Substitutions in a minibinder against ribosomal protein L17

The target was 50S ribosomal protein L17 from an unclassified member of the Parcubacteria group.

Target sequence: MRHRRAKFTLSRTPAERRALARKLGIALITHGKIATTPARAQFVRQFVEPLVTTAKANTLTSRRRLIAALGNRQAAALLLKRADAYRSRPGGYTRMTRLPTHRSGDHAPQVLIEFV

Starting minibinder sequence: GFPPEDEEDLRPFLDTPEDRELYRKLNEAVRSGDEEAYIKYSRQFGAMLDRKMAEDEAAARAQQ

Structure prediction before any mutation:
């Protein structure tokens, strides 16, 4: 018998999926842009865009909701500050731009997701 | 197979053949530079992710 459990499982719990959303969302918020696969970029976009909408309200309630969603007070504070620039924008706070890909078909293409 | 990054992070969201097909179409649209396909499939992929995240949230509430 192998002494370690398999590192990867074929299914994930809701908690594991939430952890992934938090990981990618915090990276995008902290750095303002990330380069990743199209699927990961779309995933983080679906997670972060509603949080910007929440952050625009800029209330104690909205701050608490951001901290709860991100599990990270610093990232929540950064998003609150960033959201101020979007007061007159109803949505579309991020854009995804195709990056040059290697000719090899084995590697996933890359996109840049960034705040507008 | 999936690229290693997506295998680790996103494989759990790609449970059905339909989900995996949508993933392939999204990647193909990006590789080809087909802007119309990219918009279509990124919208559809996003909607699939929203449904699965909503299901996760509903399941968490049911466990309270």
């Amino acid at each position: 018998m192998r002494h370690r459990r398999a590192k990867f499982t074929l299914s994930r719990t809701p908690a594991e999926r939430r952890a992934l959303a938090r990981k990618l969302g915090i990276a995008l918020i902290t750095h303002g842009k990330i380069a990743t696969t199209p699927a990961r970029a779309q995933f983080v976009r679906q997670f972060v865009e509603p949080l910007v909408t929440t952050a625009k309200a800029n209330t104690l309630t909205s701050r608490r909701r951001l901290i709860a969603a991100l599990g990270n007070r610093q990232a929540a504070a950064l998003l609150l500050k960033r959201a101020d620039a979007y007061r007159s924008r109803p949505g579309g706070y991020t854009r995804m731009t195709r990056l040059p890909t290697h000719r090899s078909g084995d590697h996933a293409p890359q996109v840049l997701i960034e705040f507008v | 197979g999936f690229p290693p990054e997506d295998e680790e992070d996103l494989r759990p969201f790609l449970d059905t053949p339909e989900d995996r097909e949508l993933y392939r179409k999204l990647n193909e649209a990006v590789r080809s530079g087909d802007e119309e396909a990219y918009i279509k499939y990124s919208r559809q992929f996003g909607a699939m992710l929203d449904r699965k995240m909503a299901e996760d949230e509903a399941a968490a509430r049911a466990q309270q």

All structures and binding outcomes described here were predicted by computer, and none was measured.

The first design combined N27W in the binder's second helix with F45Y in its third. Asn27 had rested against target Pro109, and Phe45 against target Ala39 and Gln42. Predicted binding was reduced, and the starting sequence remained the current lead. The variant could not be placed reliably on the target. Either larger side chain may have crowded its site, but their effects could not be separated.

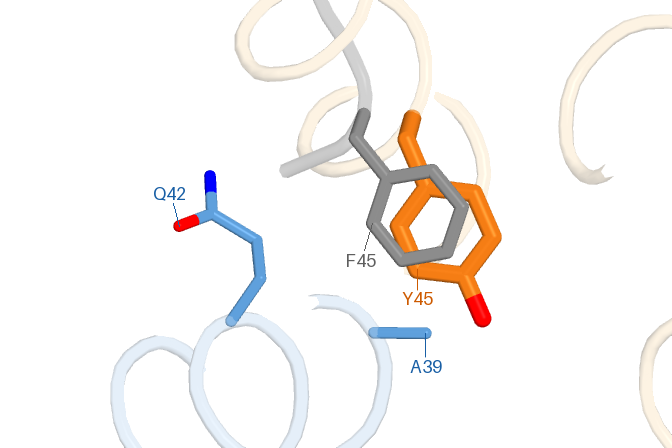
F45Y beside target Ala39 and Gln42, with the old side chain in gray, the new one in orange and target residues in blue. Dashes in these pictures mark polar contacts in a single prediction; only those that persist from model to model count as bonds in the text.

L49N changed a third-helix leucine that lay against target Gln42 and Phe43. The substitution was predicted to be highly damaging and was dropped. No dependable model of the complex emerged. Asparagine is shorter and much more polar than leucine, so it was probably a poor partner for the aromatic ring of Phe43.

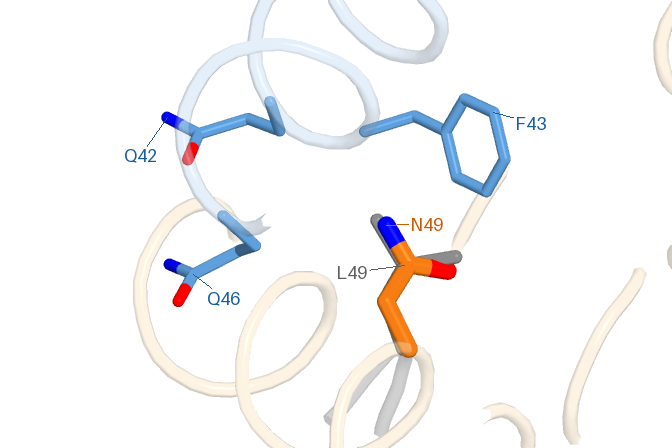
L49N with target Gln42, Phe43 and Gln46.

In the second helix, L26S replaced a leucine in contact with target Pro38. This design was expected to be a much weaker binder than the current lead. Its position on the target was uncertain. A proline ring offers a nonpolar surface, which a small, polar serine would probably cover far less well than leucine.

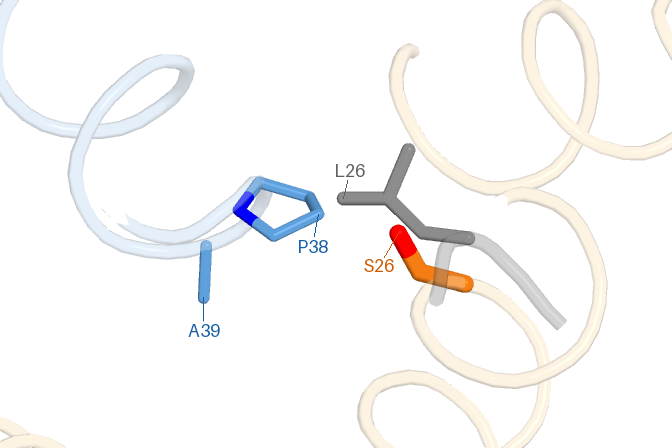
L26S near target Pro38 and Ala39.

V30E and R31G were made together further along that helix. Val30 had touched target Pro38, Arg98 and Pro109, and Arg31 had also met Pro109. Predicted binding was sharply reduced, so neither was kept. Without a trustworthy bound structure, the cause remained open: glutamate may have put a charge against the nonpolar prolines, glycine may have loosened the helix, or both.

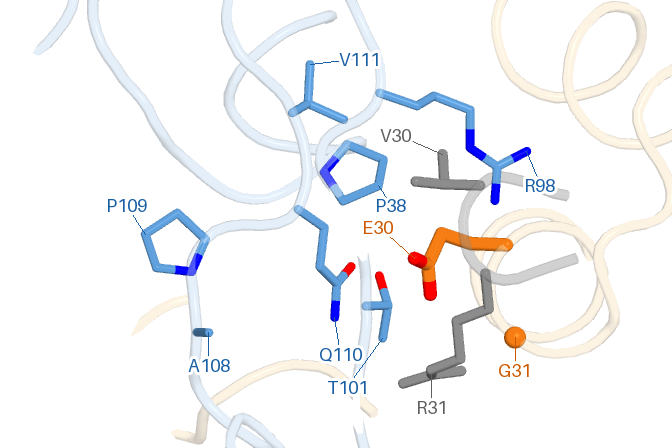
V30E and R31G with nearby target residues, including Pro38, Arg98 and Pro109.

R31K alone exchanged the arginine lying against target Pro109 for another positively charged residue. It was predicted to be neutral, and the current lead stayed in place. Lys31 made no lasting contact with the target, while binder Glu5 picked up one with target Thr37. The contact between arginine and Pro109 therefore appeared dispensable, at least with a long, helix-compatible replacement.

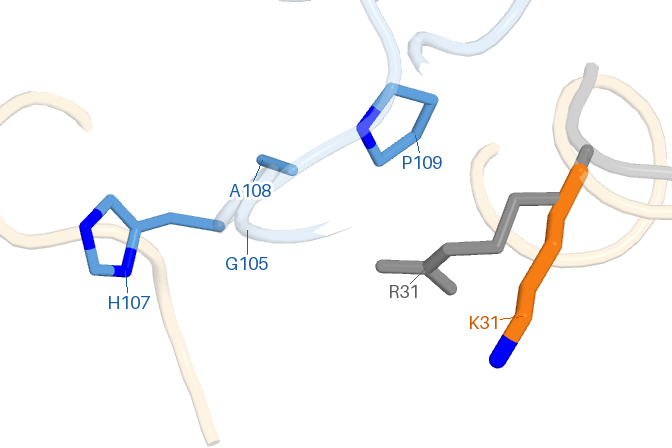
R31K near target Gly105, His107, Ala108 and Pro109.

The next design paired D9E with L10M in the first helix. Asp9 had touched target Leu20 and formed a salt bridge with target Arg40, while Leu10 had sat against target Ala39, Arg40 and Phe43. Predicted binding was greatly improved, and this design became the current lead. Glu9 kept the aspartate's partners and added a salt bridge to target Lys23. Met10 stayed on Ala39 and Arg40 but left Phe43. Glutamate's longer reach may have suited this basic patch, and flexible methionine may have fitted more easily, but neither substitution was tested alone.

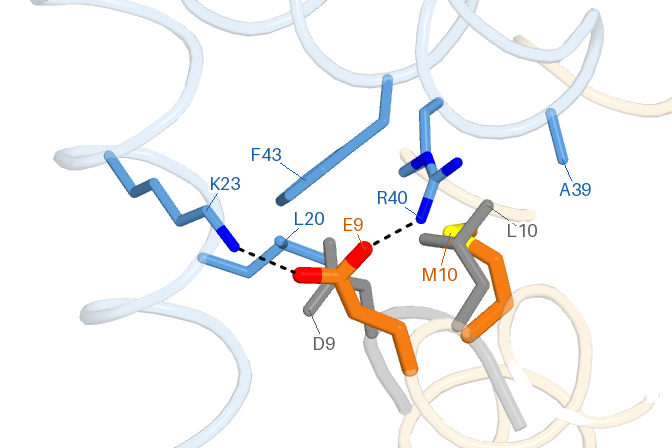
D9E and L10M with target Leu20, Lys23, Ala39, Arg40 and Phe43.

On that background, L49M altered the third-helix leucine, which now touched target Gln42, Phe43 and Gln46. The substitution was predicted to be beneficial and was carried forward. Met49 lay against Gln42 and Phe43. Elsewhere, binder Asp6 and Glu9 gained packing against target Ala108 and Arg40, respectively, and binder Arg11 formed a salt bridge with target Glu16. Binder Glu35 lost its bridge to target Arg98, and binder Phe45 lost contact with Gln42. Taken with L49N, this suggested that the site favored a long nonpolar side chain, with methionine perhaps letting the interface settle differently.

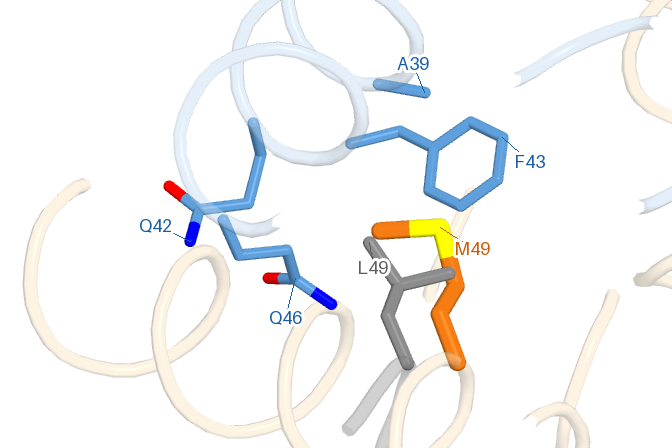
L49M among target Ala39, Gln42, Phe43 and Gln46.

G46A and D50F changed third-helix residues that both hydrogen-bonded with target Gln46, the glycine through a backbone bond. The pair was predicted to be strongly deleterious and was discarded. Ala46 met target Gln42 and Phe43, Phe50 lay against Gln46, and the hydrogen bonds were gone. The binder also shifted, gaining contacts such as its Met53 with target Ala21 but losing others, including the bridge from its Arg11 to target Glu16. Added bulk or lost polar bonding could have been responsible.

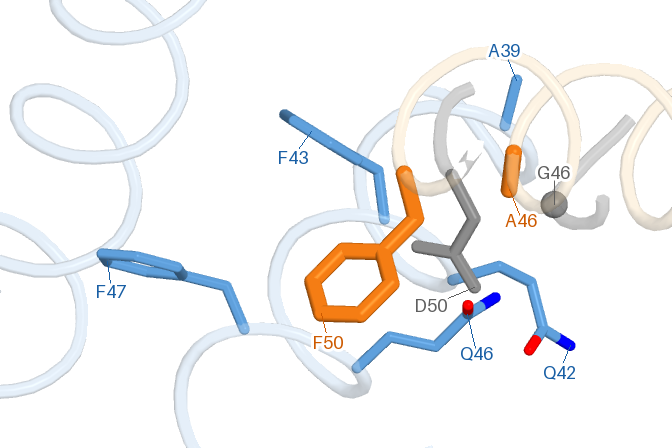
G46A and D50F with surrounding target residues, including Gln42, Phe43 and Gln46.

S42R, also in the third helix, replaced a serine that hydrogen-bonded to target Gln42. Predicted binding was essentially unchanged, and the substitution was not adopted. Binder Arg42 preserved that bond and leaned on target Gln42 and Met96, but came close to the positive charge of target Arg45. Binder Arg31 also lost a hydrogen bond to the backbone of target His107. These costs may have offset the extra packing.

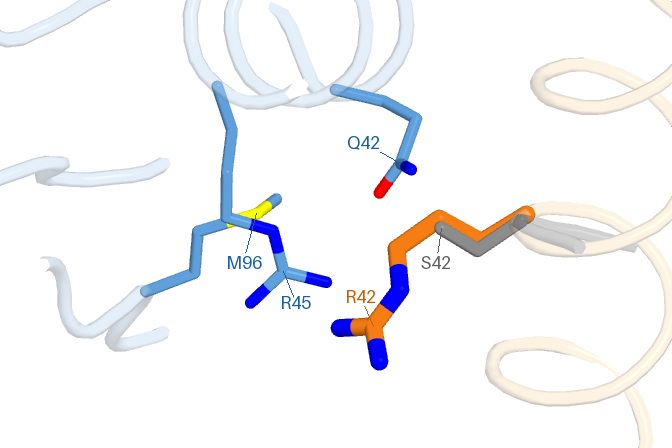
S42R beside target Gln42, Arg45 and Met96.

Another design combined P4Y in the first helix with N27L in the second. Pro4 had no persistent target contact, whereas Asn27 sat against target Pro109. The result was expected to be a far weaker binder, and the current lead was retained. Tyr4 reached target His107, but Leu27 only grazed Pro109. A poorer fit at position 27 or an altered start to the first helix might explain the loss. Both replacements of Asn27 had come with another substitution, so its own importance remained uncertain.

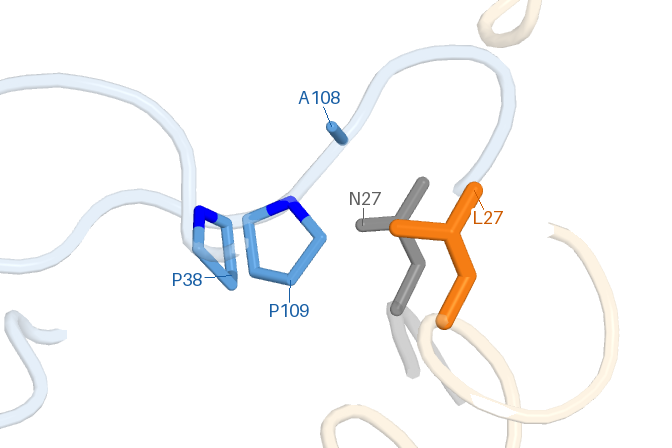
N27L near target Pro38, Ala108 and Pro109.

G46T changed only the third-helix glycine that made a backbone hydrogen bond with target Gln46. Predicted binding was greatly reduced, and glycine was kept. Thr46 touched Gln46 without that bond, while binder Asp6 and Arg31 lost their packing on target Ala108 and Pro109, respectively. In keeping with the design containing G46A, the helix probably approached the target too closely here to accommodate a side chain easily.

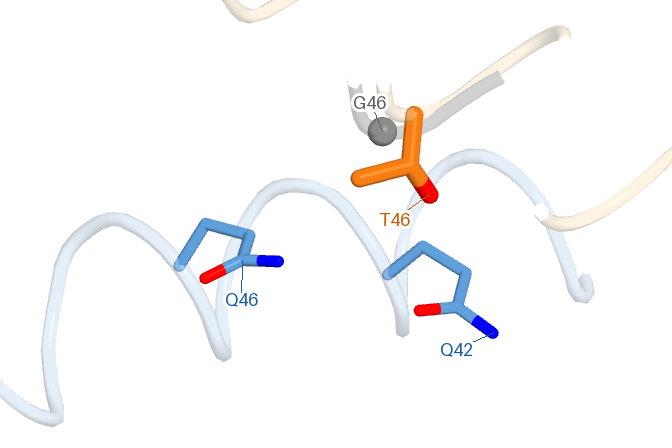
G46T with target Gln42 and Gln46.

Y38W and D56L were introduced together in the third helix. Tyr38 had only brushed target Met96, while Asp56 had contacted target Pro14 and formed a salt bridge with target Arg17. The combination was predicted to be severely damaging and was set aside. No reliable binding arrangement was found. Leucine cannot form the salt bridge, which offered one plausible cause, although the bulkier tryptophan may also have interfered.

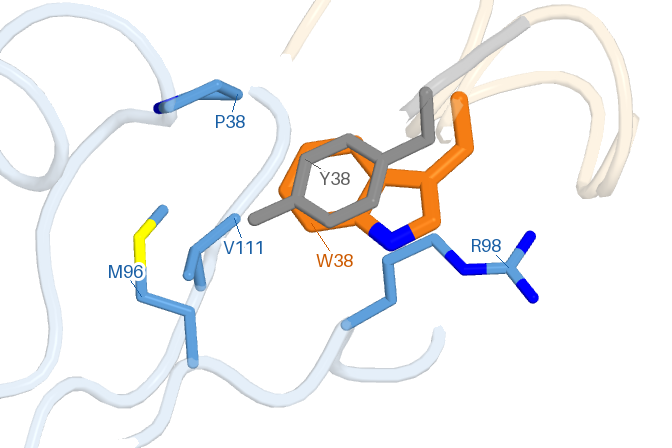
Y38W near target Pro38, Met96, Arg98 and Val111.

P12Y replaced a first-helix proline that rested on target Glu16 and shared a backbone hydrogen bond with target Arg17. It was predicted to be highly deleterious and was not retained. Tyr12 kept those interactions and also reached target Thr13. However, binder Asp6 lost its packing on target Ala108, binder Arg11 its salt bridge to Glu16, and binder Ser42 its hydrogen bond to target Gln42. Proline's rigidity may have supported a backbone shape that mattered more than the added local contact.

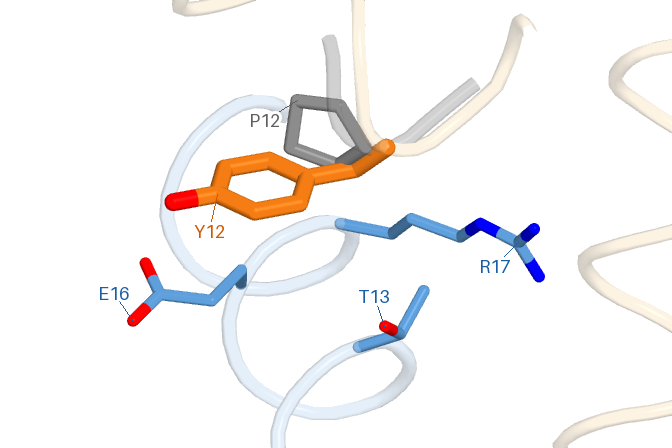
P12Y beside target Thr13, Glu16 and Arg17.

V30A shortened the second-helix valine that touched target Pro38, Arg98 and Pro109 and had a backbone hydrogen bond with Arg98. The change was predicted to be tolerated, with no clear gain, so the current lead kept valine. Ala30 still met both prolines but no longer engaged Arg98, which instead formed a salt bridge with binder Glu35. Binder Asp6 lost its packing on target Ala108. A small nonpolar residue seemed sufficient here, perhaps helped by the restored bridge.

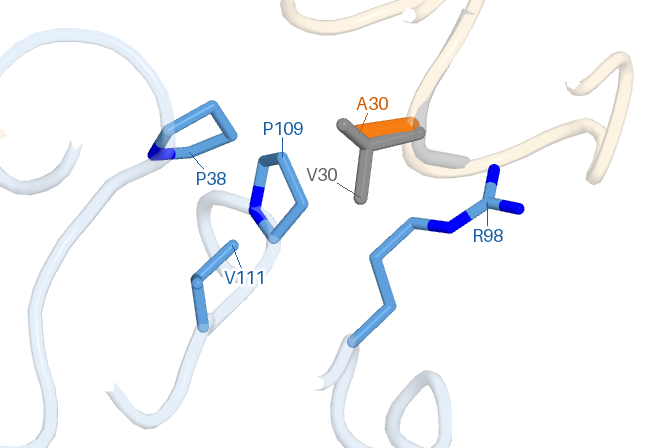
V30A among target Pro38, Arg98, Pro109 and Val111.

F2P and P4V altered the binder's N-terminal loop and first helix, at positions where neither original residue consistently touched the target. Together they were predicted to be advantageous, and both entered the current lead. Pro2 and Val4 made no stable target contacts either, so direct interactions did not explain the gain. An effect on the shape of the N-terminus was one possibility.

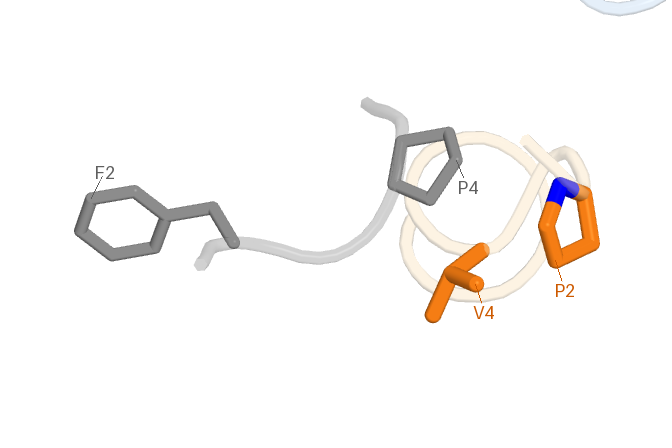
F2P and P4V, with the previous binder superimposed on the new pose and no target residue near enough to show.

S32N exchanged a second-helix serine that made only glancing contact with target Arg98. Predicted binding was effectively unchanged, and serine stayed. Asn32 was just as marginal a partner for Arg98, suggesting that the choice between these small polar residues mattered little at the edge of the interface.

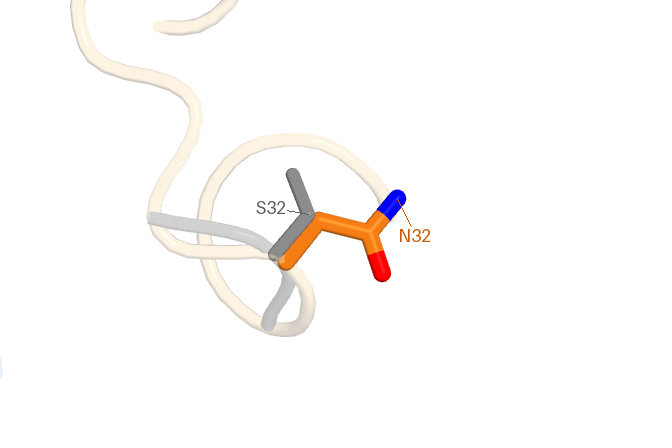
S32N, with no target residue near enough to show.

M10A in the first helix was combined with K52Y in the third. Met10 had nestled against target Leu20, Ala39 and Arg40, and Lys52 had lain against target Arg17 despite their like charges. This design was expected to be a much weaker binder and was not taken forward. Its placement on the target was unresolved. Alanine probably left a gap where methionine had been, although a penalty from tyrosine could not be excluded.

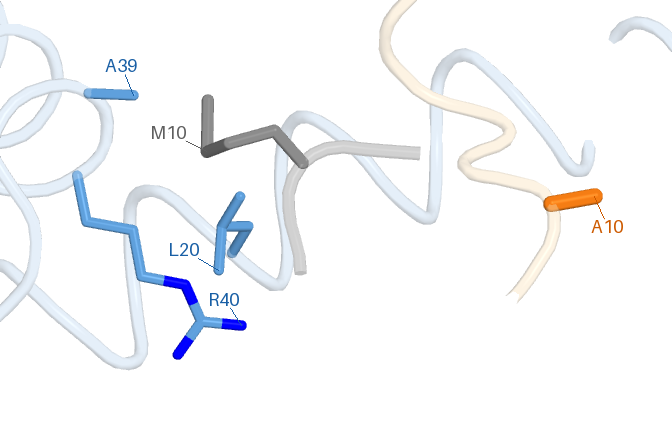
M10A, overlaid on the earlier design's pose, with target Leu20, Ala39 and Arg40.

The best design overall carried F2P, P4V, D9E, L10M and L49M. Its predicted binding was greatly improved over the start, and its interface was modelled with confidence.

Final minibinder sequence: GPPVEDEEEMRPFLDTPEDRELYRKLNEAVRSGDEEAYIKYSRQFGAMMDRKMAEDEAAARAQQ

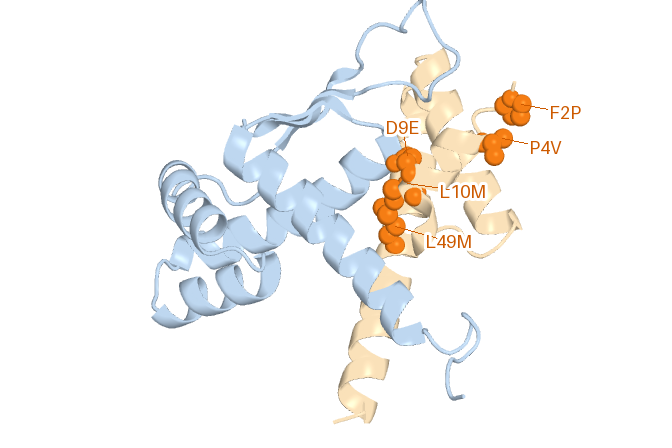
The whole final complex, with the target in pale blue, the binder in pale orange and side chains that differ from the start as orange spheres.

Overall, the predictions favored a binder that covered target Leu20, Pro38, Ala39, Phe43 and Pro109 with nonpolar side chains. Single substitutions supported leucine over serine at binder position 26, methionine over leucine at 49, and either valine or alanine at 30. Binder Met10, Phe13, Tyr23, Phe45 and Met53 completed this surface, although none was tested alone. Around it, the favored design set acidic residues against the target's arginines, with binder Glu9 bridging to target Arg40, and binder Asp15 and Asp56 to target Arg17. The largest predicted gain came from Glu9 and Met10 together, though the bridge to target Lys23 did not persist in the final model.

The predictions also favored keeping binder Pro12 and Gly46, probably for backbone shape and close approach, and the pair Pro2 and Val4, for unclear reasons. Positions 31, 32 and 42 accepted the polar replacements tried. The clearest things to avoid were small polar residues at 26 or 49, threonine at 46 and tyrosine at 12. With less certainty, because the substitutions came in pairs, the predictions also disfavored shortening Met10, placing a charge at 30, putting hydrophobic residues at 27, and replacing Asp50 or Asp56 with nonpolar side chains.